Researcher: The target is flagellar operon protein TIGR03826 from Dethiosulfovibrio.

Target sequence: MSGGSGIKACALCGRAFFGTSEDMACGDCEGRYRRLRDQVREYLWHQPGQVASIDQISADLGVPMKIMRELMKDPRFKGKEID

Starting nanobody binder, numbered sequentially: EVKLVESGGGLVQPGGSLRLSCAASGSTSSINIMGWYRQTPGKQRDLVADILGNFILEYGDSVKGRFTISRDNTKNTVYLQMNSLKPEDTAVYYCYGLSDSGVKYWGQGTQVTVSS

In silico complex, binder last:
């Protein structure tokens, strides 16, 4: 399946789960992912132009780059992370 | 494989402090999340704190403001600084790791006892 719903890999733990294109994390990691997403949004909101590179976010928040690359796949960030 | 080794547990009076350490060894580059859970007899393990890289994810409600998690990036070691300890904090504390392939790792546990 593609486009709407299908089998995806969890952005945080890599396990397969069923979700839509907006679902980035499995049930076990949903809370952790939501916390991460909210903090990155807060970080971006306080940046000049509300834009930052993933390198800058990783350095300032301490999030590993491999996790930041997974975050970039989230459609809810596409308009916010122009670098 | 990943191996987790805890240290720092012990007996302390109410109001005291302890610092727990957890050293990770082995294939540690795959470990995204590390943290601490605790367990009292007859109960499930409760989240104490976890950290993603150096990003603090969460604290358990009962420890927020008293406990601090941190991670040494160069040693794959996480720490739990426990201040203002209460008898209710008495438990076995387990180090926890979650890999980027979903594998969960647990340490052997370290006993923390808060008693006068």
């Amino acid at each position: 399946m593609s486009g709407g719903s299908g089998i995806k890999a969890c952005a945080l733990c890599g396990r397969a789960f069923f979700g839509t294109s907006e679902d980035m994390a499995c049930g076990d990691c949903e809370g952790r992912y939501r916390r991460l997403r909210d903090q990155v949004r807060e970080y971006l909101w306080h940046q000049p132009g509300q834009v930052a590179s993933i390198d800058q976010i990783s350095a300032d928040l301490g999030v590993p780059m491999k996790i930041m690359r997974e975050l970039m796949k989230d459609p809810r960030f596409k308009g916010k992370e122009i670098d | 494989e990943v191996k987790l080794v805890e240290s720092g547990g012990g007996l302390v009076q109410p109001g005291g402090s302890l610092r727990l350490s957890c050293a990770a060894s082995g294939s540690t580059s795959s470990i995204n999340i590390m943290g601490w859970y605790r367990q009292t007899p007859g109960k499930q393990r409760d989240l104490v704190a976890d950290i993603l890289g150096n990003f603090i994810l969460e604290y358990g409600d009962s420890v927020k403001g008293r406990f601090t998690i941190s991670r040494d990036n160069t040693k794959n070691t996480v720490y739990l600084q426990m201040n203002s300890l209460k008898p209710e904090d008495t438990a076995v504390y387990y180090c926890y790791g979650l890999s980027d392939s979903g594998v969960k790792y647990w340490g052997q546990g370290t006993q923390v006892t808060v008693s006068s």

Modeller: All structures and binding outcomes here are computed predictions, not measurements.

Researcher: The first round changes binder Leu52 to Trp and Phe55 to Val. Is that favourable for binding?

Modeller: No, it is predicted to be highly unfavourable. In CDR2, Leu52 rests against target Pro64 and Ile67, and Phe55 against target Leu36, Gln39, Leu61 and Val63. The variant cannot be placed reliably. Tryptophan may crowd this largely hydrophobic patch, or valine may underfill it.

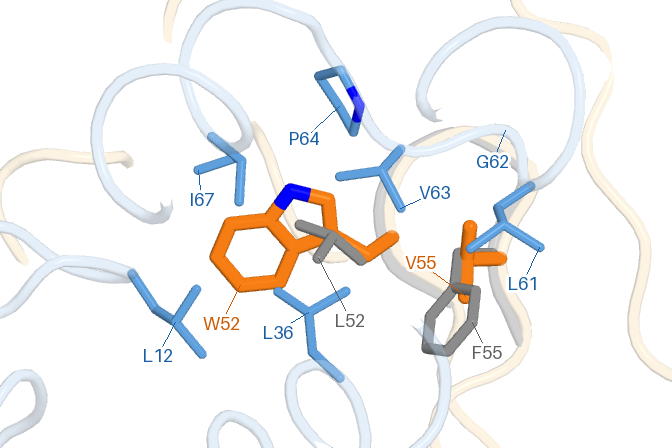
Leu52 to Trp and Phe55 to Val, overlaid on the earlier pose, with old side chains gray, new ones orange and target residues, including Leu36 and Pro64, blue. Each close-up shows one of several predicted models, with close polar atoms joined by dashes; the text goes by what most predictions agree on, which may be fewer bonds.

Researcher: Is binder Phe55 to Asp with Tyr96 to Arg a neutral change?

Modeller: No, it is predicted to be very detrimental, leaving no dependable binding position. Aspartate plausibly suits the ring's greasy site poorly. Tyr96 only grazes target Arg32, but arginine there could repel it.

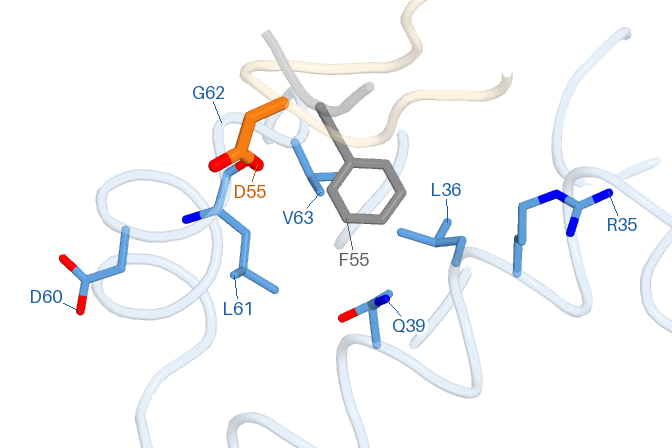
Phe55 to Asp, overlaid on the earlier pose, near target Leu36, Leu61 and Val63.

Researcher: Do binder Phe55 to Asn and Val103 to Trp make the association less stable?

Modeller: Yes, the modelled association is far less stable, and its geometry uncertain. Val103 has no persistent target contact, so losing Phe55's packing is the likelier cause, though neither mutation is tested alone.

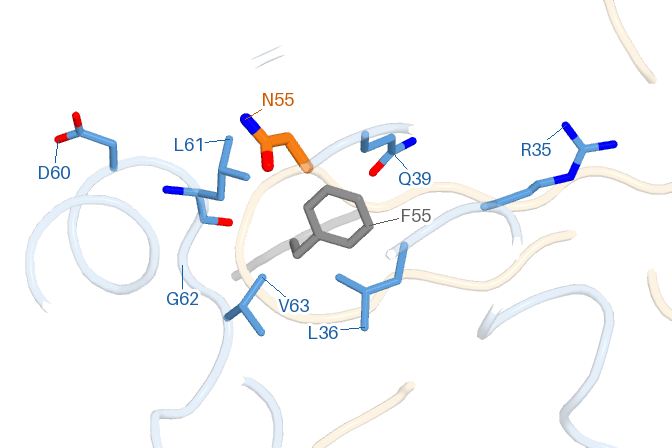
Phe55 to Asn near target Leu36, Gln39 and Val63.

Researcher: Binder Leu52 to Ile with Lys104 to Asp: better, worse or a tie?

Modeller: Better in the prediction, making this the best design so far. Ile52 keeps leucine's contacts with target Pro64 and Ile67. In CDR3, Lys104 hardly reaches target Asp28, whereas Asp104 forms a salt bridge with target Arg15. Binder Ile33 also gains contact with target Arg32. The charge pairing may help, but either mutation could be responsible.

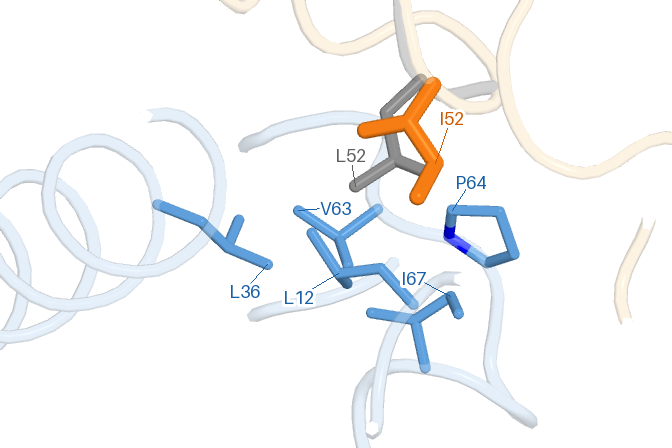
Leu52 to Ile near target Pro64 and Ile67.

Researcher: With both carried forward, will the target be bound less tightly after binder Leu57 to Tyr and Ser99 to Val?

Modeller: Yes, predicted binding is much weaker, with no clear docking. Leu57 lies against target Arg32 and hydrogen-bonds through its backbone to target Arg35, while Ser99 skims target Leu12 and Cys13. Either replacement may be too bulky.

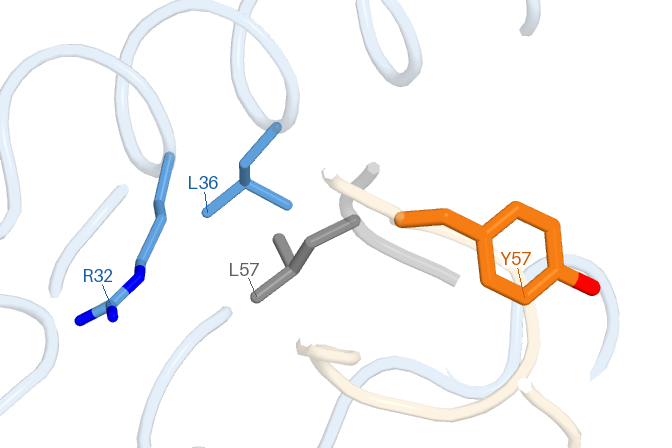
Leu57 to Tyr near target Arg32 and Leu36.

Researcher: Were the binder to carry Tyr96 to Glu and Asp104 to Asn, how would it fare?

Modeller: It is expected to fare worse than the best design so far. Glu96 loses tyrosine's faint contact, and the salt bridge to target Arg15 becomes a hydrogen bond, probably a weaker link. Binder Ile33 also leaves target Arg32, and binder Ser101 loses its backbone hydrogen bond to target Cys13.

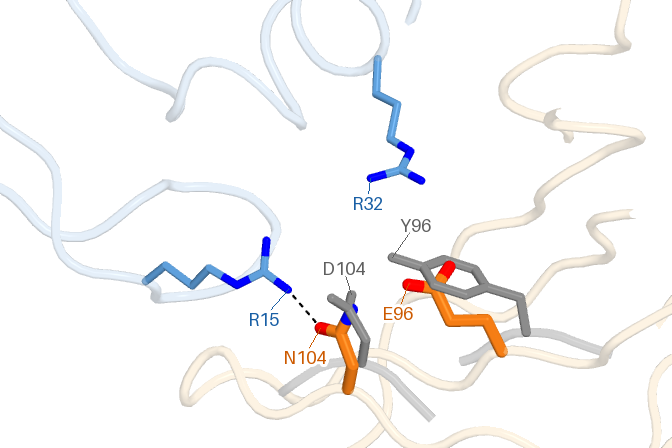
Asp104 to Asn and Tyr96 to Glu near target Arg15 and Arg32.

Researcher: Is binder Glu58 to Asp with Tyr96 to Lys favourable?

Modeller: No, the prediction is unfavourable. Glu58 lies along target Arg35 and forms a salt bridge with it, which aspartate seems too short to keep. Lys96 finds no lasting partner, and binder Ile33 and Ser101 lose the same contacts as in the previous round.

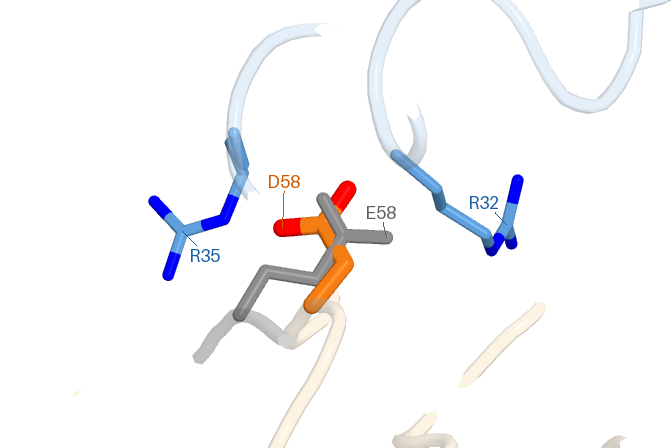
Glu58 to Asp near target Arg32 and Arg35.

Researcher: Is binder Leu98 to Glu with Ser99 to Trp neutral for binding?

Modeller: No, the computed effect is severely detrimental, and the placement unreliable. Leu98 covers target Cys13, a contact that a charged group may suit poorly. Tryptophan could also crowd that target loop, which serine merely brushes.

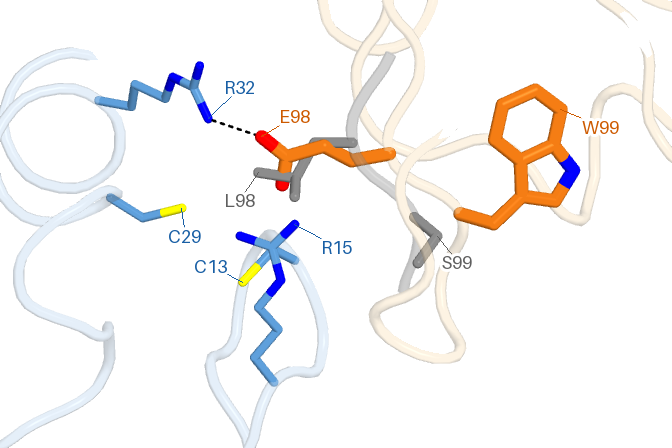
Leu98 to Glu and Ser99 to Trp near target Cys13 and Cys29.

Researcher: Do binder Ile33 to Arg and Ile52 to Val destabilize the complex?

Modeller: Yes, predicted stability falls steeply, and no clear arrangement emerges. Ile33, in CDR1, touches target Leu12 and Arg32, so arginine could bring like charges together. Valine may also fill less of the space beside target Pro64 and Ile67.

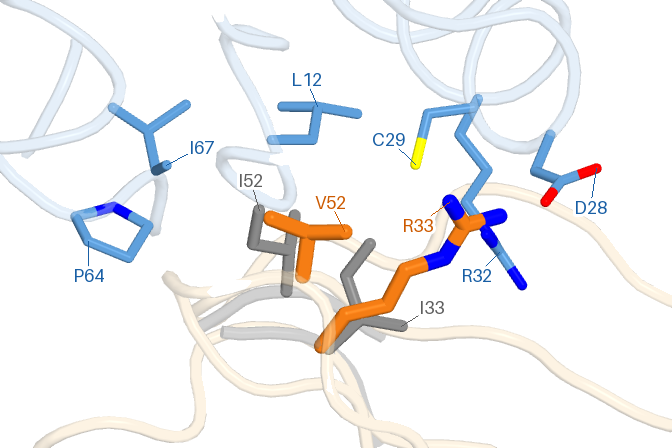
Ile52 to Val and Ile33 to Arg, overlaid on the earlier pose, near target Leu12, Arg32 and Pro64.

Researcher: How would you tag binder Ser99 to Pro with Gly102 to Tyr: better, worse or tie?

Modeller: Far worse, by prediction, with no trustworthy fit. Gly102's backbone hydrogen-bonds to target Arg15 and the backbone of target Cys13. A large side chain there, or a rigid proline nearby, could distort this CDR3 pairing.

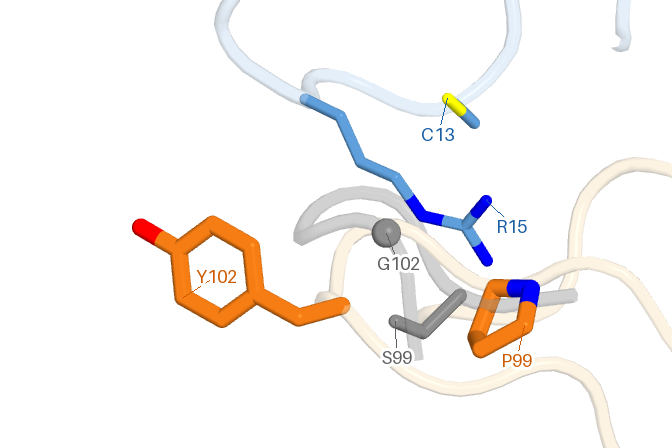
Gly102 to Tyr and Ser99 to Pro near target Cys13 and Arg15.

Researcher: Will the target be held less tightly after binder Asp50 to Asn and Ser99 to Phe?

Modeller: Yes, much less tightly, as modelled. Asp50's salt bridge with target Arg32 fades to a glancing contact, suggesting that the charge matters, and Phe99 scarcely meets target Cys13. Binder Asn32 and Leu57 lose hydrogen bonds to target Lys66 and Arg35 respectively, and binder Ile52 parts from target Ile67.

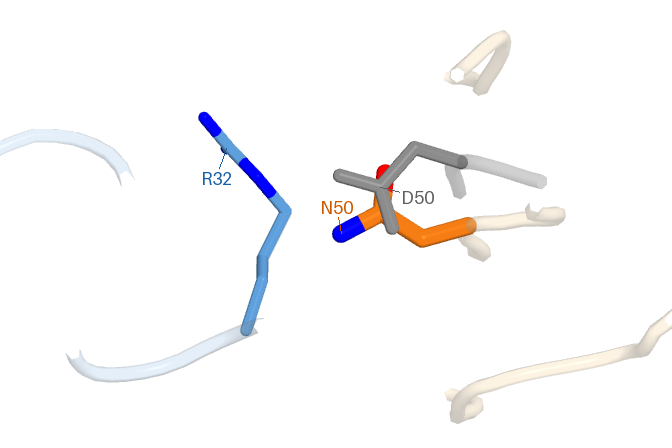
Asp50 to Asn near target Arg32.

Researcher: How would the binder fare with Asp100 to Pro and Gly102 to Trp?

Modeller: Far worse than the best design so far, according to the prediction, which leaves its position unresolved. Proline cannot keep Asp100's salt bridge with target Lys66, and tryptophan may disrupt Gly102's backbone bonds.

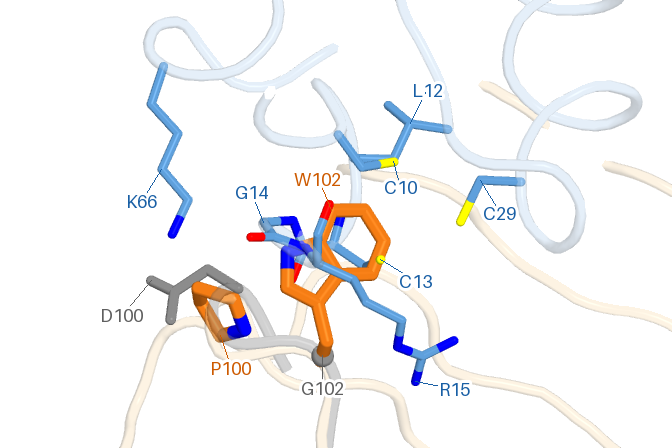
Gly102 to Trp and Asp100 to Pro, overlaid on the earlier pose, near target Cys13, Arg15 and Lys66.

Researcher: Could you say whether binder Asp50 to Gly with Gly102 to Ser favours binding?

Modeller: It is predicted to be strongly unfavourable, with no convincing docking. Glycine removes the charge that pairs with target Arg32. Even serine might be too large beside target Cys13, but this round cannot separate the effects.

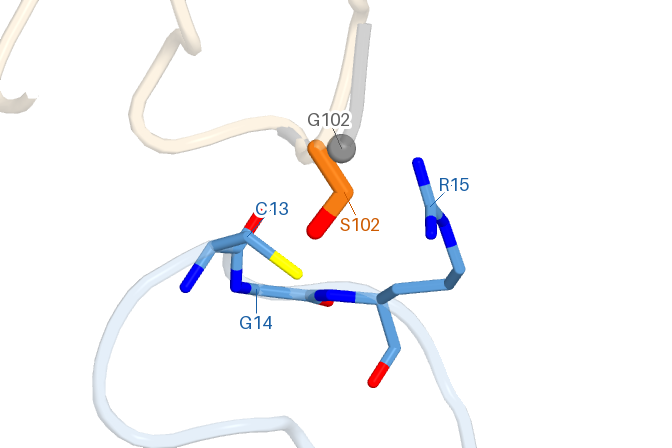
Gly102 to Ser, overlaid on the earlier pose, near target Cys13, Gly14 and Arg15.

Researcher: Is binder Ile33 to Val with Leu57 to Ile neutral?

Modeller: No, it is predicted to be beneficial, and both are carried forward. Val33 keeps contact with target Arg32 but gives up target Leu12. Ile57 leans on target Arg32 and Arg35, without leucine's backbone bond to the latter. Binder Ile52 trades target Ile67 for Leu12, binder Asn32 picks up that Ile67, and binder Ser29 gains a backbone hydrogen bond to target Lys66. Binder Phe55 loses target Leu61. This suggests a subtle reseating, though the contacts do not clearly explain the gain.

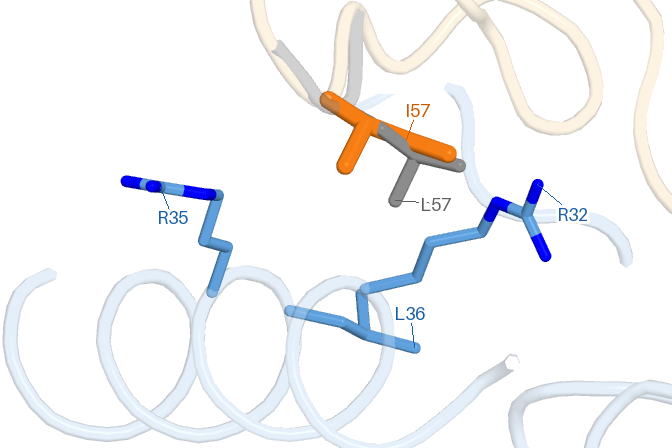
Leu57 to Ile near target Arg32, Arg35 and Leu36.

Researcher: Do binder Tyr96 to Arg and Ser99 to Arg make the association less stable?

Modeller: Yes, far less stable in the prediction, with no settled placement. Both original residues touch the target only lightly, but added positive charge may be unwelcome near target Arg15 and Arg32.

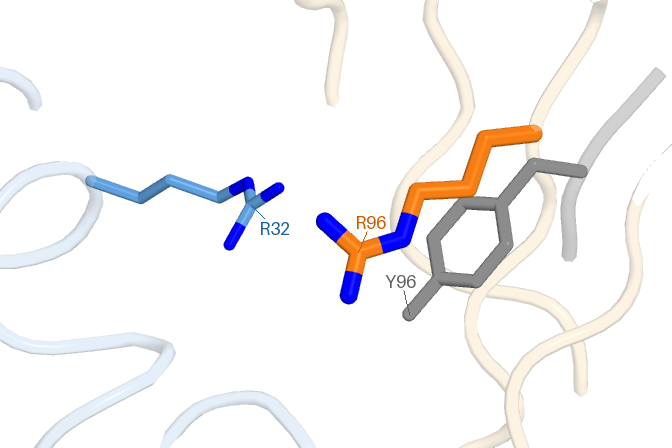
Tyr96 to Arg near target Arg32.

Researcher: Better, worse or tie for binder Ile57 to Asp with Gly102 to Trp?

Modeller: Far worse, as computed, with no reliable orientation. Despite its complementary charge, aspartate may fail to replace isoleucine's packing along target Arg32 and Arg35. Tryptophan could again obstruct the backbone pairing with target Cys13.

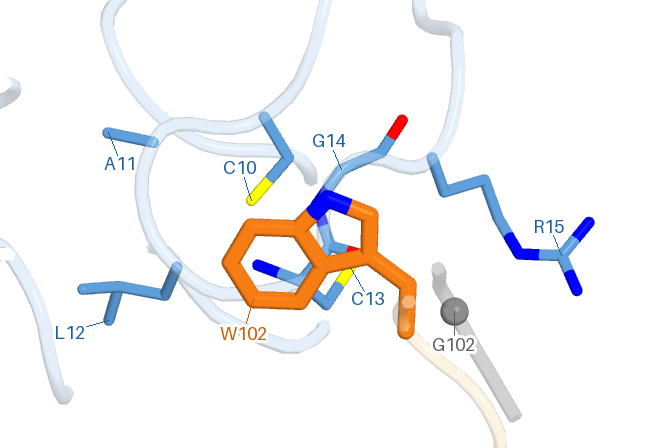
Gly102 to Trp, overlaid on the earlier pose, near target Cys13, Gly14 and Arg15.

Researcher: Will the target be bound less tightly after binder Ser99 to Tyr and Ser101 to Thr?

Modeller: Yes, it is predicted to be bound much less tightly, and the geometry is uncertain. Ser101 pairs backbone to backbone with target Cys13, which Ser99 just brushes. A bulky ring or a branched threonine could disturb that close approach.

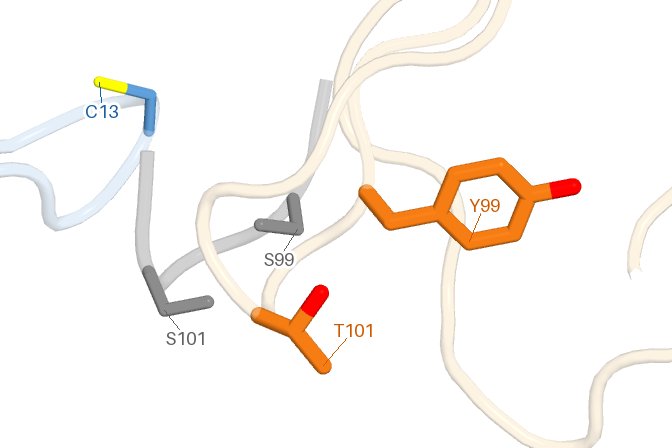
Ser99 to Tyr and Ser101 to Thr near target Cys13.

Researcher: Which design is best overall?

Modeller: The binder carrying Ile33 to Val, Leu52 to Ile, Leu57 to Ile and Lys104 to Asp. It is predicted to be far better than the start, with a confidently modelled interface.

Final sequence: EVKLVESGGGLVQPGGSLRLSCAASGSTSSINVMGWYRQTPGKQRDLVADIIGNFIIEYGDSVKGRFTISRDNTKNTVYLQMNSLKPEDTAVYYCYGLSDSGVDYWGQGTQVTVSS

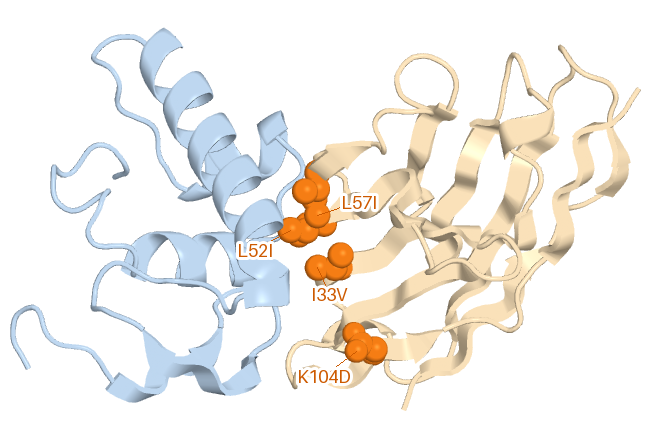
The whole final complex, with the target pale blue, the binder pale orange and side chains that differ from the start as orange spheres.

Researcher: What does this target want from a binder?

Modeller: The mutations all come in pairs, so individual preferences are inferences. The predictions favour hydrophobic packing: binder Phe55 against target Leu36, Gln39 and Val63, binder Leu98 on target Cys13, and modest branched side chains at binder positions 33, 52 and 57.

They also favour acids facing the target's positive charges. Binder Asp50, Glu58 and Asp100 pair with target Arg32, Arg35 and Lys66 respectively, and glutamate's reach seems to matter. Binder Asp104 may help too, although its bridge to target Arg15 is not among the final contacts.

In CDR3, the predictions favour keeping binder Ser99, Ser101 and Gly102 small, probably so that the backbone can pair with target Cys13. They disfavour bulk or proline there, smaller or polar replacements for binder Phe55, loss of the salt bridges, and charged replacements for binder Tyr96 or the hydrophobic contact residues.